Scientist: The target is a bacterial acylphosphatase, with this sequence: MNQCYIVSGMVQGVGFRYTIFKFVKKYYPDIKGYVKNLPDGTVEICVSGNSERINNLIEEIQRIQFYGYIEDIKEGRTFLSGHYSDFVIEY

The starting minibinder is: SELVEQSKKMIRKIAKDLIKEGSIEEAKIARKSLLSDISEEFNPEDAKELKKLVAEEFKPVFKALQ

Modelled complex:
């Protein structure tokens, strides 16, 4: 599965990218891709990996603890993964 | 000002967690991400204060993880 998600809310400038990065590396080390701030104030999370694991990750992110809040998570574009070998923060 | 104080709490908590269970590589990643957040969301005066706090809090992090 190769999918990008768009997260809206109070998600930029509040440690959200690092929170996602740490959560994926700890609990979903099999999922590759990136988390990135977009110019419109949303966060893009692009992932490659097992579909069930990705669906579980996105569900858990809805409840993740950080110094902001999530209003919505929706599917974005198909992720052209280029065989990401890790999950990283993109700038 | 509430955002500045909340950001200070976030910075201190991340540094504390890194000392407890982090790695040098994770600490480098965290610091870069925090500095990016600060530069993007805060006016220059508040950003300078918060960047100073990041430097102060991460000095013992790198010492502990070395």
């Amino acid at each position: 599965m190769n999918q990008c998600y768009i997260v809206s809310g109070m998600v930029q400038g509040v440690g959200f990218r690092y929170t996602i990065f740490k959560f994926v590396k700890k609990y979903y080390p099999d999922i590759k891709g990136y988390v990135k701030n977009l110019p419109d104030g949303t966060v893009e999370i692009c992932v490659s990996g097992n579909s069930e694991r990705i669906n579980n990750l996105i569900e858990e992110i809805q409840r993740i603890q950080f110094y902001g809040y999530i209003e919505d998570i929706k599917e974005g574009r198909t992720f052209l993964s280029g065989h990401y070998s890790d999950f990283v923060i993109e700038y | 000002s509430e955002l500045v104080e909340q950001s200070k709490k976030m910075i201190r908590k991340i540094a504390k967690d890194l000392i407890k269970e982090g790695s040098i590589e994770e600490a480098k990643i965290a610091r870069k991400s925090l500095l990016s957040d600060i530069s993007e969301e805060f006016n220059p005066e508040d950003a300078k204060e918060l960047k100073k706090l990041v430097a102060e809090e991460f000095k013992p992090v790198f010492k502990a993880l070395q």

All structures and binding effects here are computed predictions, with nothing measured in a laboratory.

Binder Lys32, on helix 2, rests against target Tyr91. Would you rate Lys32Arg as positive, negative or null for affinity?

Colleague: Null, by the prediction, so the starting sequence remains the working design. Arginine still meets Tyr91, probably because it offers a similarly long, positively charged side chain.

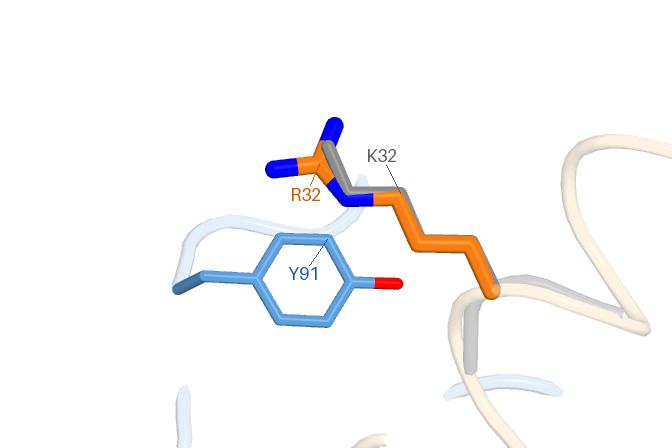
Lys32Arg beside target Tyr91, with the old side chain gray, the new one orange and the target blue. Here and below, any dashes link polar atoms that lie close in one sampled model; some don't hold up in repeat predictions, and the text doesn't count them.

Scientist: Binder Ala30, also on helix 2, sits against target Tyr18. What happens to binding in the Ala30Arg variant?

Colleague: It is predicted to fall sharply, so alanine stays. No reliable bound arrangement emerges. Perhaps the space beside the tyrosine ring suits a methyl group but cannot hold arginine.

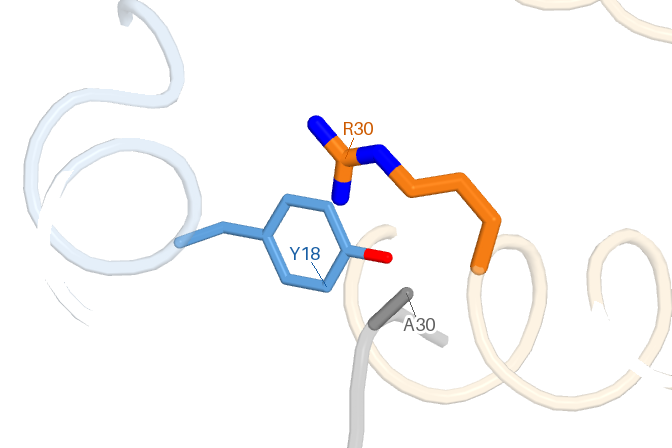
Ala30Arg beside target Tyr18.

Scientist: The backbone of binder Ser33 hydrogen-bonds to target Tyr91. Could you help me understand how Ser33Ile affects recognition?

Colleague: Predicted recognition suffers badly, and serine stays. Isoleucine touches target Arg17, Tyr18, Ile89 and Tyr91, but the hydrogen bond disappears. Binder Asp37 also trades its bond to the target's Gly15 backbone for one to target Asn37. The branched side chain may unsettle the neighbouring polar contacts.

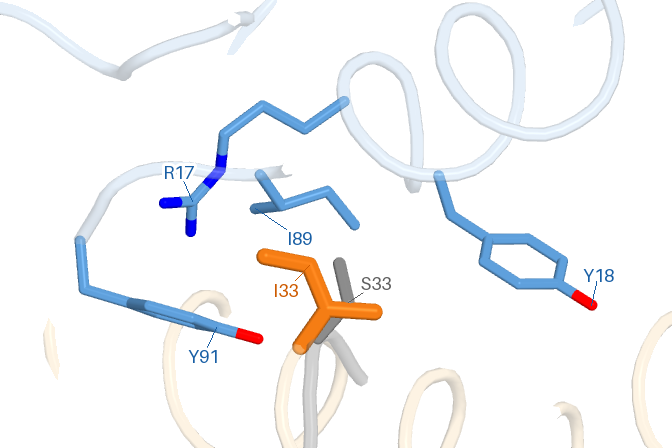
Ser33Ile among target Arg17, Tyr18, Ile89 and Tyr91.

Scientist: Binder Ile24, on helix 2, has no lasting contact with the target. Give me a call on Ile24Glu: keep, cut or indifferent?

Colleague: Indifferent; modelled binding is flat, and it isn't carried forward. Glutamate doesn't engage the target either, which probably explains that.

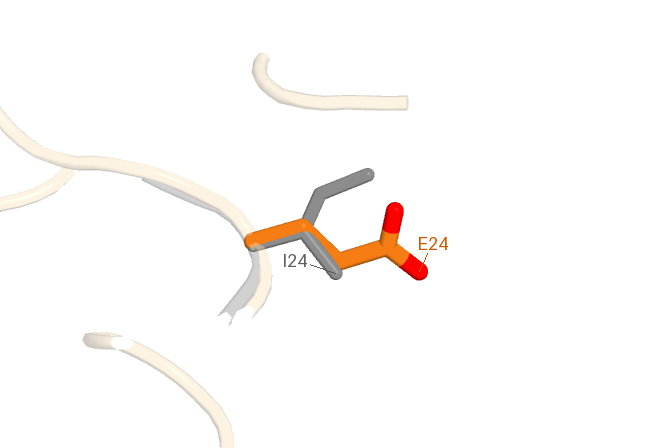
Ile24Glu, with no target residue near enough to draw.

Scientist: On helix 1, binder Leu3 grazes target Met10, while the binder's own Met10 lies against target Val14, Gly15 and Tyr67. Binder Ala30 meets target Tyr18. How do you rate Leu3Met/Met10Gly/Ala30Glu?

Colleague: Strongly negative for predicted affinity, so it is dropped. There is no convincing complex. Glycine removes packing and may loosen the helix, and glutamate may crowd Tyr18, but their effects can't be separated.

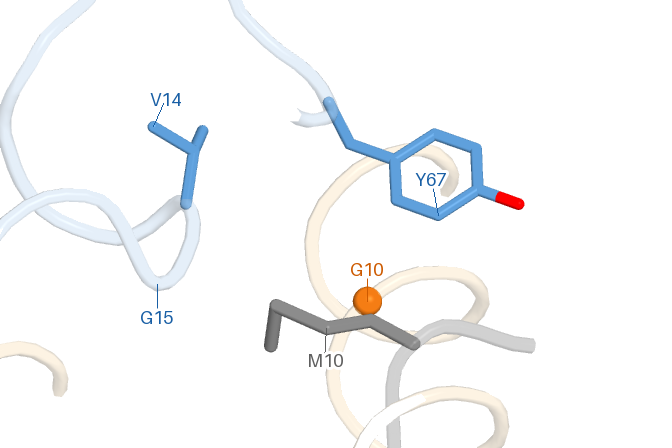
Met10Gly near target Val14, Gly15 and Tyr67.

Scientist: Binder Gln6 touches target Tyr67, and Ala30 touches target Tyr18. Binder Asp37, on helix 2, contacts target Gly13, hydrogen-bonds to the Gly15 backbone and forms a salt bridge with Arg17. What happens with Gln6Phe/Ala30Val/Asp37Glu?

Colleague: Computed binding drops steeply, and the working design stands. The binder has no dependable placement. Each substitution adds bulk, so crowding is plausible, though this variant singles out none of them.

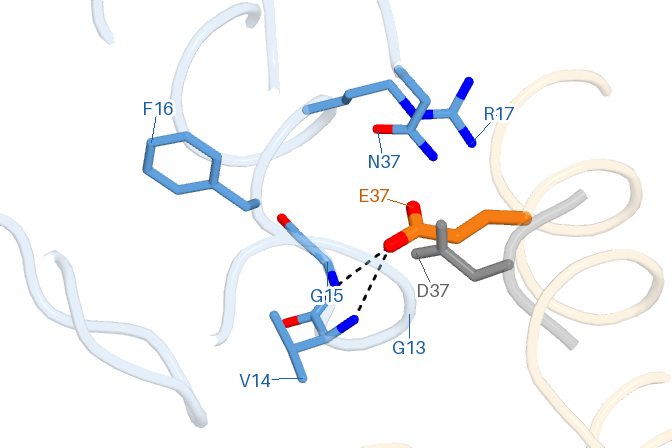
Asp37Glu with target Gly13, Val14, Gly15, Phe16, Arg17 and Asn37.

Scientist: Back at binder Ser33, with its backbone bond to target Tyr91, how does Ser33Gln affect recognition?

Colleague: It is expected to suffer greatly, so serine remains. Without a trustworthy bound structure, the contacts can't say why. Being polar is apparently not enough to replace serine.

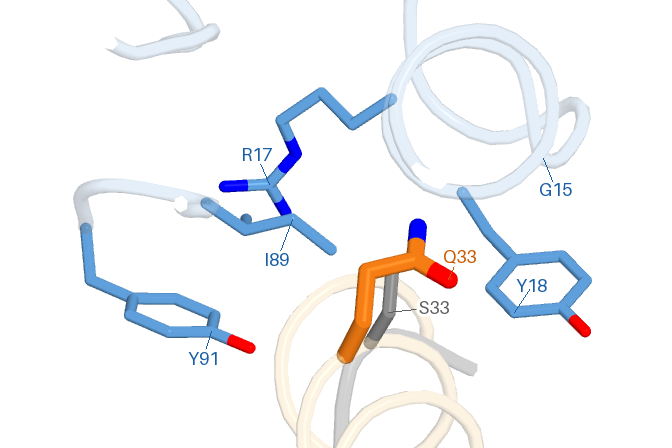
Ser33Gln with target Gly15, Arg17, Tyr18, Ile89 and Tyr91.

Scientist: Asp37Glu alone lengthens the binder side chain that meets target Gly13, Gly15 and Arg17. Keep, cut or indifferent?

Colleague: Cut; predicted binding is far worse. Glutamate touches Gly13 and hydrogen-bonds to the Gly13 and Gly15 backbones, but the Arg17 salt bridge goes, as does binder Ser36's hydrogen bond to that arginine. The extra methylene seems to put the same charge in a less useful place.

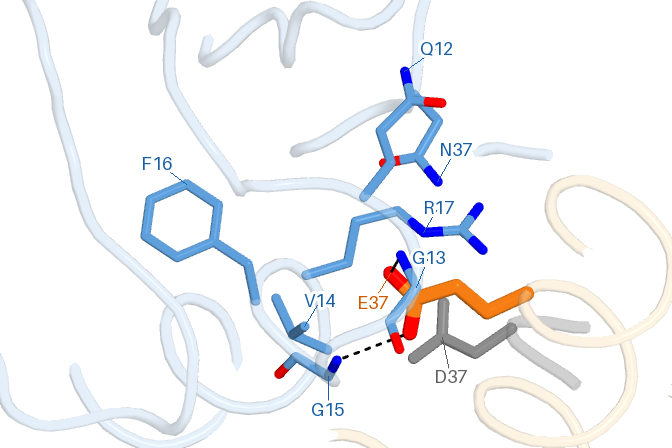
Asp37Glu with target Gln12 through Arg17, and Asn37.

Scientist: Binder Met10 contacts target Val14, Gly15 and Tyr67, Ile29 leans on target Tyr18 and Phe21, and Ser33 bonds to target Tyr91. Rate Met10Thr/Ile29Met/Ser33Tyr for affinity.

Colleague: Null, as modelled, and it isn't adopted. Threonine touches Val14 and bonds to its backbone, methionine keeps isoleucine's partners, and tyrosine lies against target Gly15, Arg17, Tyr18 and Ile89.

Elsewhere, binder Glu2 reaches target Met10, Gln6 bonds to the target's Tyr67 backbone, and Phe42 meets target Gly13. Binder Lys32 loses target Tyr91, while Ser36 and Asp37 lose their hydrogen bonds to target Arg17 and Gly15, respectively. Gains may offset losses. A large residue can evidently fit at position 33, at least in this company.

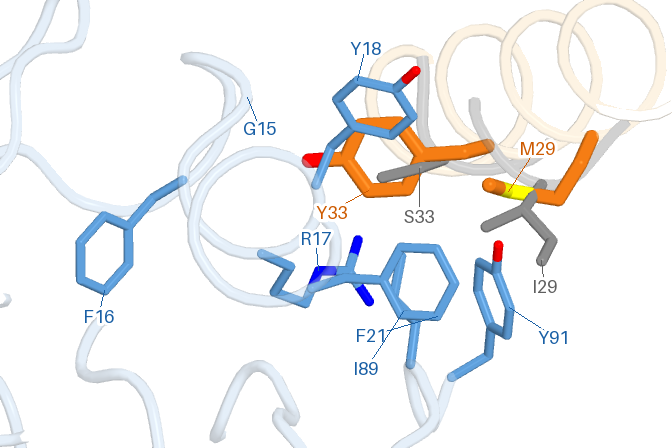
Ser33Tyr and Ile29Met with target Gly15 through Tyr18, Phe21, Ile89 and Tyr91.

Scientist: Binder Ser33 bonds to target Tyr91, Asp37 engages target Gly13, Gly15 and Arg17, and Glu41 rests on target Gln12 and Gly13. What happens with Ser33Glu/Asp37Tyr/Glu41Tyr?

Colleague: Binding is predicted to go far down, so the variant is discarded. No credible complex appears. Losing aspartate's salt bridge is a plausible cause, but the other substitutions may contribute.

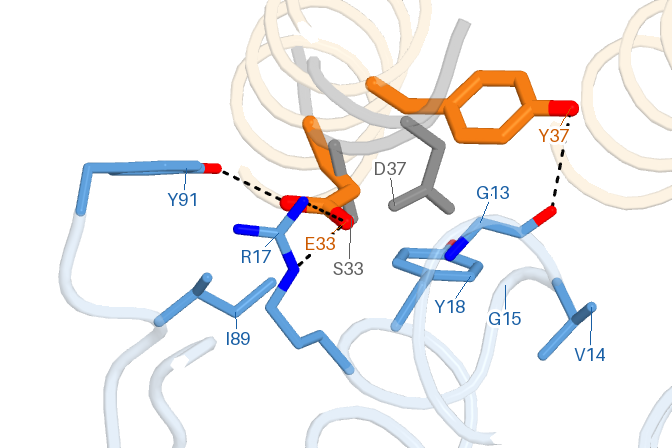
Asp37Tyr and Ser33Glu with target Gly13 through Gly15, Arg17, Tyr18, Ile89 and Tyr91.

Scientist: Binder Lys9, on helix 1, only brushes target Tyr67. I wonder what Lys9Glu does to recognition.

Colleague: Predicted recognition improves, and Glu9 joins the working design. Glutamate settles against Tyr67, in a target loop. That closer fit may explain the gain, though the charge reversal could also matter.

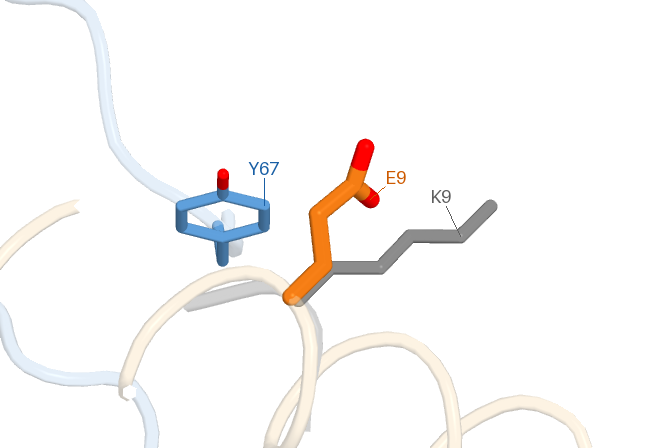
Lys9Glu beside target Tyr67.

Scientist: Binder Glu40, on helix 2, forms a salt bridge with target Arg17 and hydrogen-bonds to target Asn37. What's your call on Glu40Val?

Colleague: Cut; computed binding worsens. Valine merely skims target Gln12. Its short, nonpolar side chain can make neither of glutamate's interactions, which likely accounts for the loss.

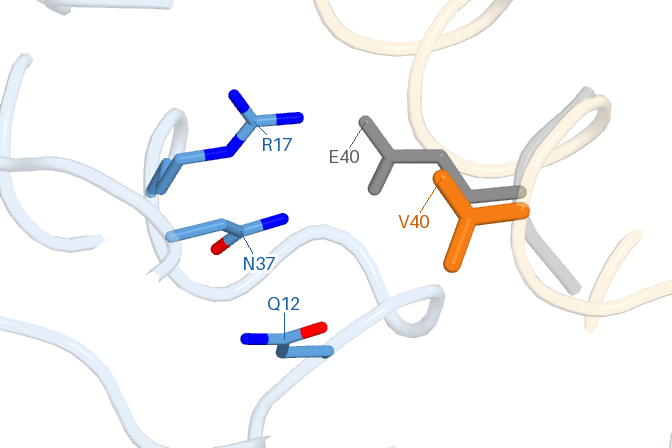
Glu40Val near target Gln12, Arg17 and Asn37.

Scientist: How do you rate Asp37Phe, replacing the binder carboxylate beside target Gly13, Gly15 and Arg17?

Colleague: Strongly negative in the prediction, so aspartate stays. The binding geometry is unresolved. A phenyl ring presumably fits poorly where a small acid accepts a backbone hydrogen bond and balances arginine's charge.

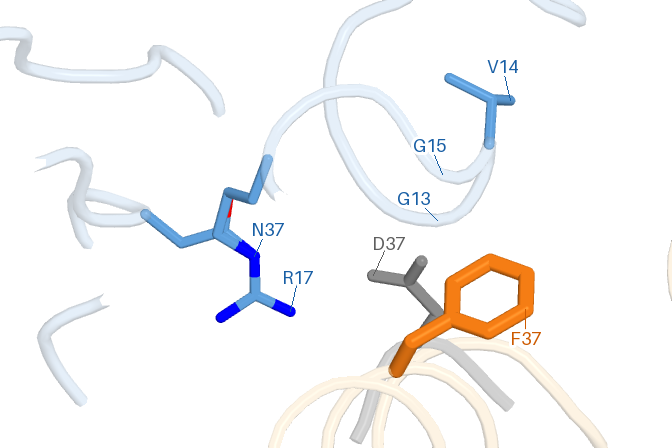
Asp37Phe with target Gly13, Val14, Gly15, Arg17 and Asn37.

Scientist: Binder Leu18, on helix 1, grazes target Tyr18, and Ala30 sits against that same residue. Binder Asp37 holds target Gly13, Gly15 and Arg17. What happens with Leu18Ile/Ala30Tyr/Asp37Ala?

Colleague: Expected binding falls a long way, and nothing is kept. No bound structure is reliable. Bulk at position 30 and the missing carboxylate at 37 could both hurt, but neither is isolated here.

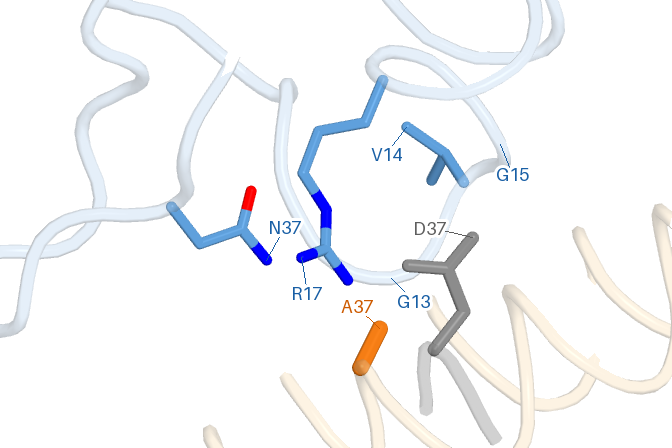
Asp37Ala with target Gly13, Val14, Gly15, Arg17 and Asn37.

Scientist: Binder Lys32 still lies against target Tyr91. Can you explain the effect of Lys32Gln on recognition?

Colleague: It looks essentially the same in the model, so lysine stays. Glutamine preserves the contact, suggesting that this packing doesn't need a positive charge.

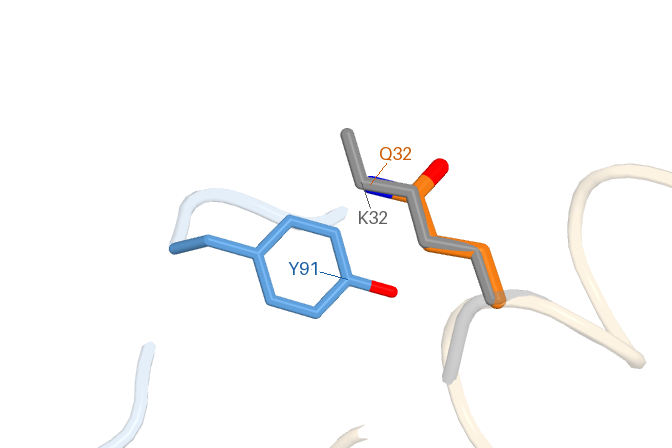
Lys32Gln beside target Tyr91.

Scientist: Binder Leu3 just reaches target Met10, Glu26 on helix 2 hydrogen-bonds to target Tyr18, and Lys32 meets target Tyr91. Leu3Met/Glu26Leu/Lys32Arg: keep, cut or indifferent?

Colleague: Keep; predicted binding improves, and all three enter the working design. Met3 nestles against target Met10, Leu26 replaces the hydrogen bond with packing against target Tyr18 and Phe21, and Arg32 retains Tyr91. Binder Met10 loses touch with target Gly15. Since Lys32Arg alone is neutral in the starting design, added hydrophobic contact at position 3, 26 or both is the likelier explanation.

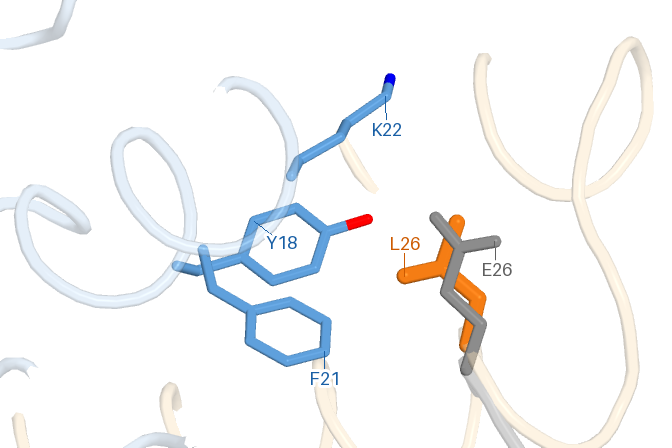
Glu26Leu near target Tyr18, Phe21 and Lys22.

Scientist: Which design is best overall?

Colleague: The one carrying Leu3Met/Lys9Glu/Glu26Leu/Lys32Arg, which has a confidently modelled interface and is predicted to bind far better than the start: SEMVEQSKEMIRKIAKDLIKEGSIELAKIARRSLLSDISEEFNPEDAKELKKLVAEEFKPVFKALQ

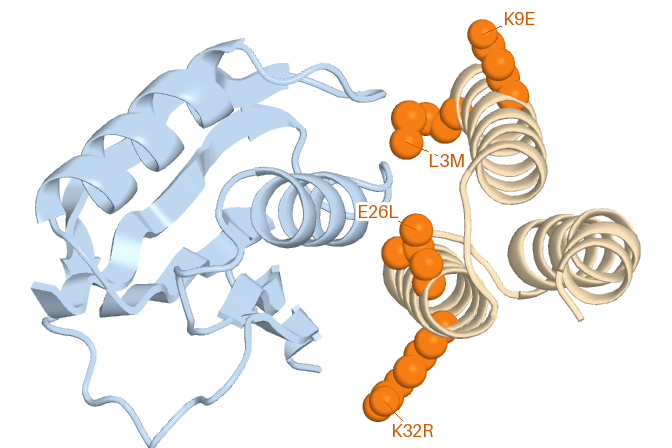
The final complex, with the target pale blue, the binder pale orange and side chains that differ from the start as orange spheres.

Scientist: So what does this target want from a binder?

Colleague: The predictions favor a precise polar centre on helix 2. Binder Ser36, Asp37 and Glu40 gather around target Arg17, with the short aspartate also reaching the target's Gly13 to Gly15 loop. Beside it, they favor hydrophobic binder residues Ile14, Leu26 and Ile29, plus a small Ala30, over the aromatic patch of target Tyr18 and Phe21. On helix 1, Gln6, Glu9 and Met10 meet target Tyr67, while Met3 covers target Met10. Binder position 32 accepts lysine, arginine or glutamine against target Tyr91.

They argue against lengthening or replacing binder Asp37, removing the acid at 40, or enlarging Ala30. Serine is the safest choice at 33, where tyrosine is tolerated in one combination but isoleucine and glutamine each fare badly.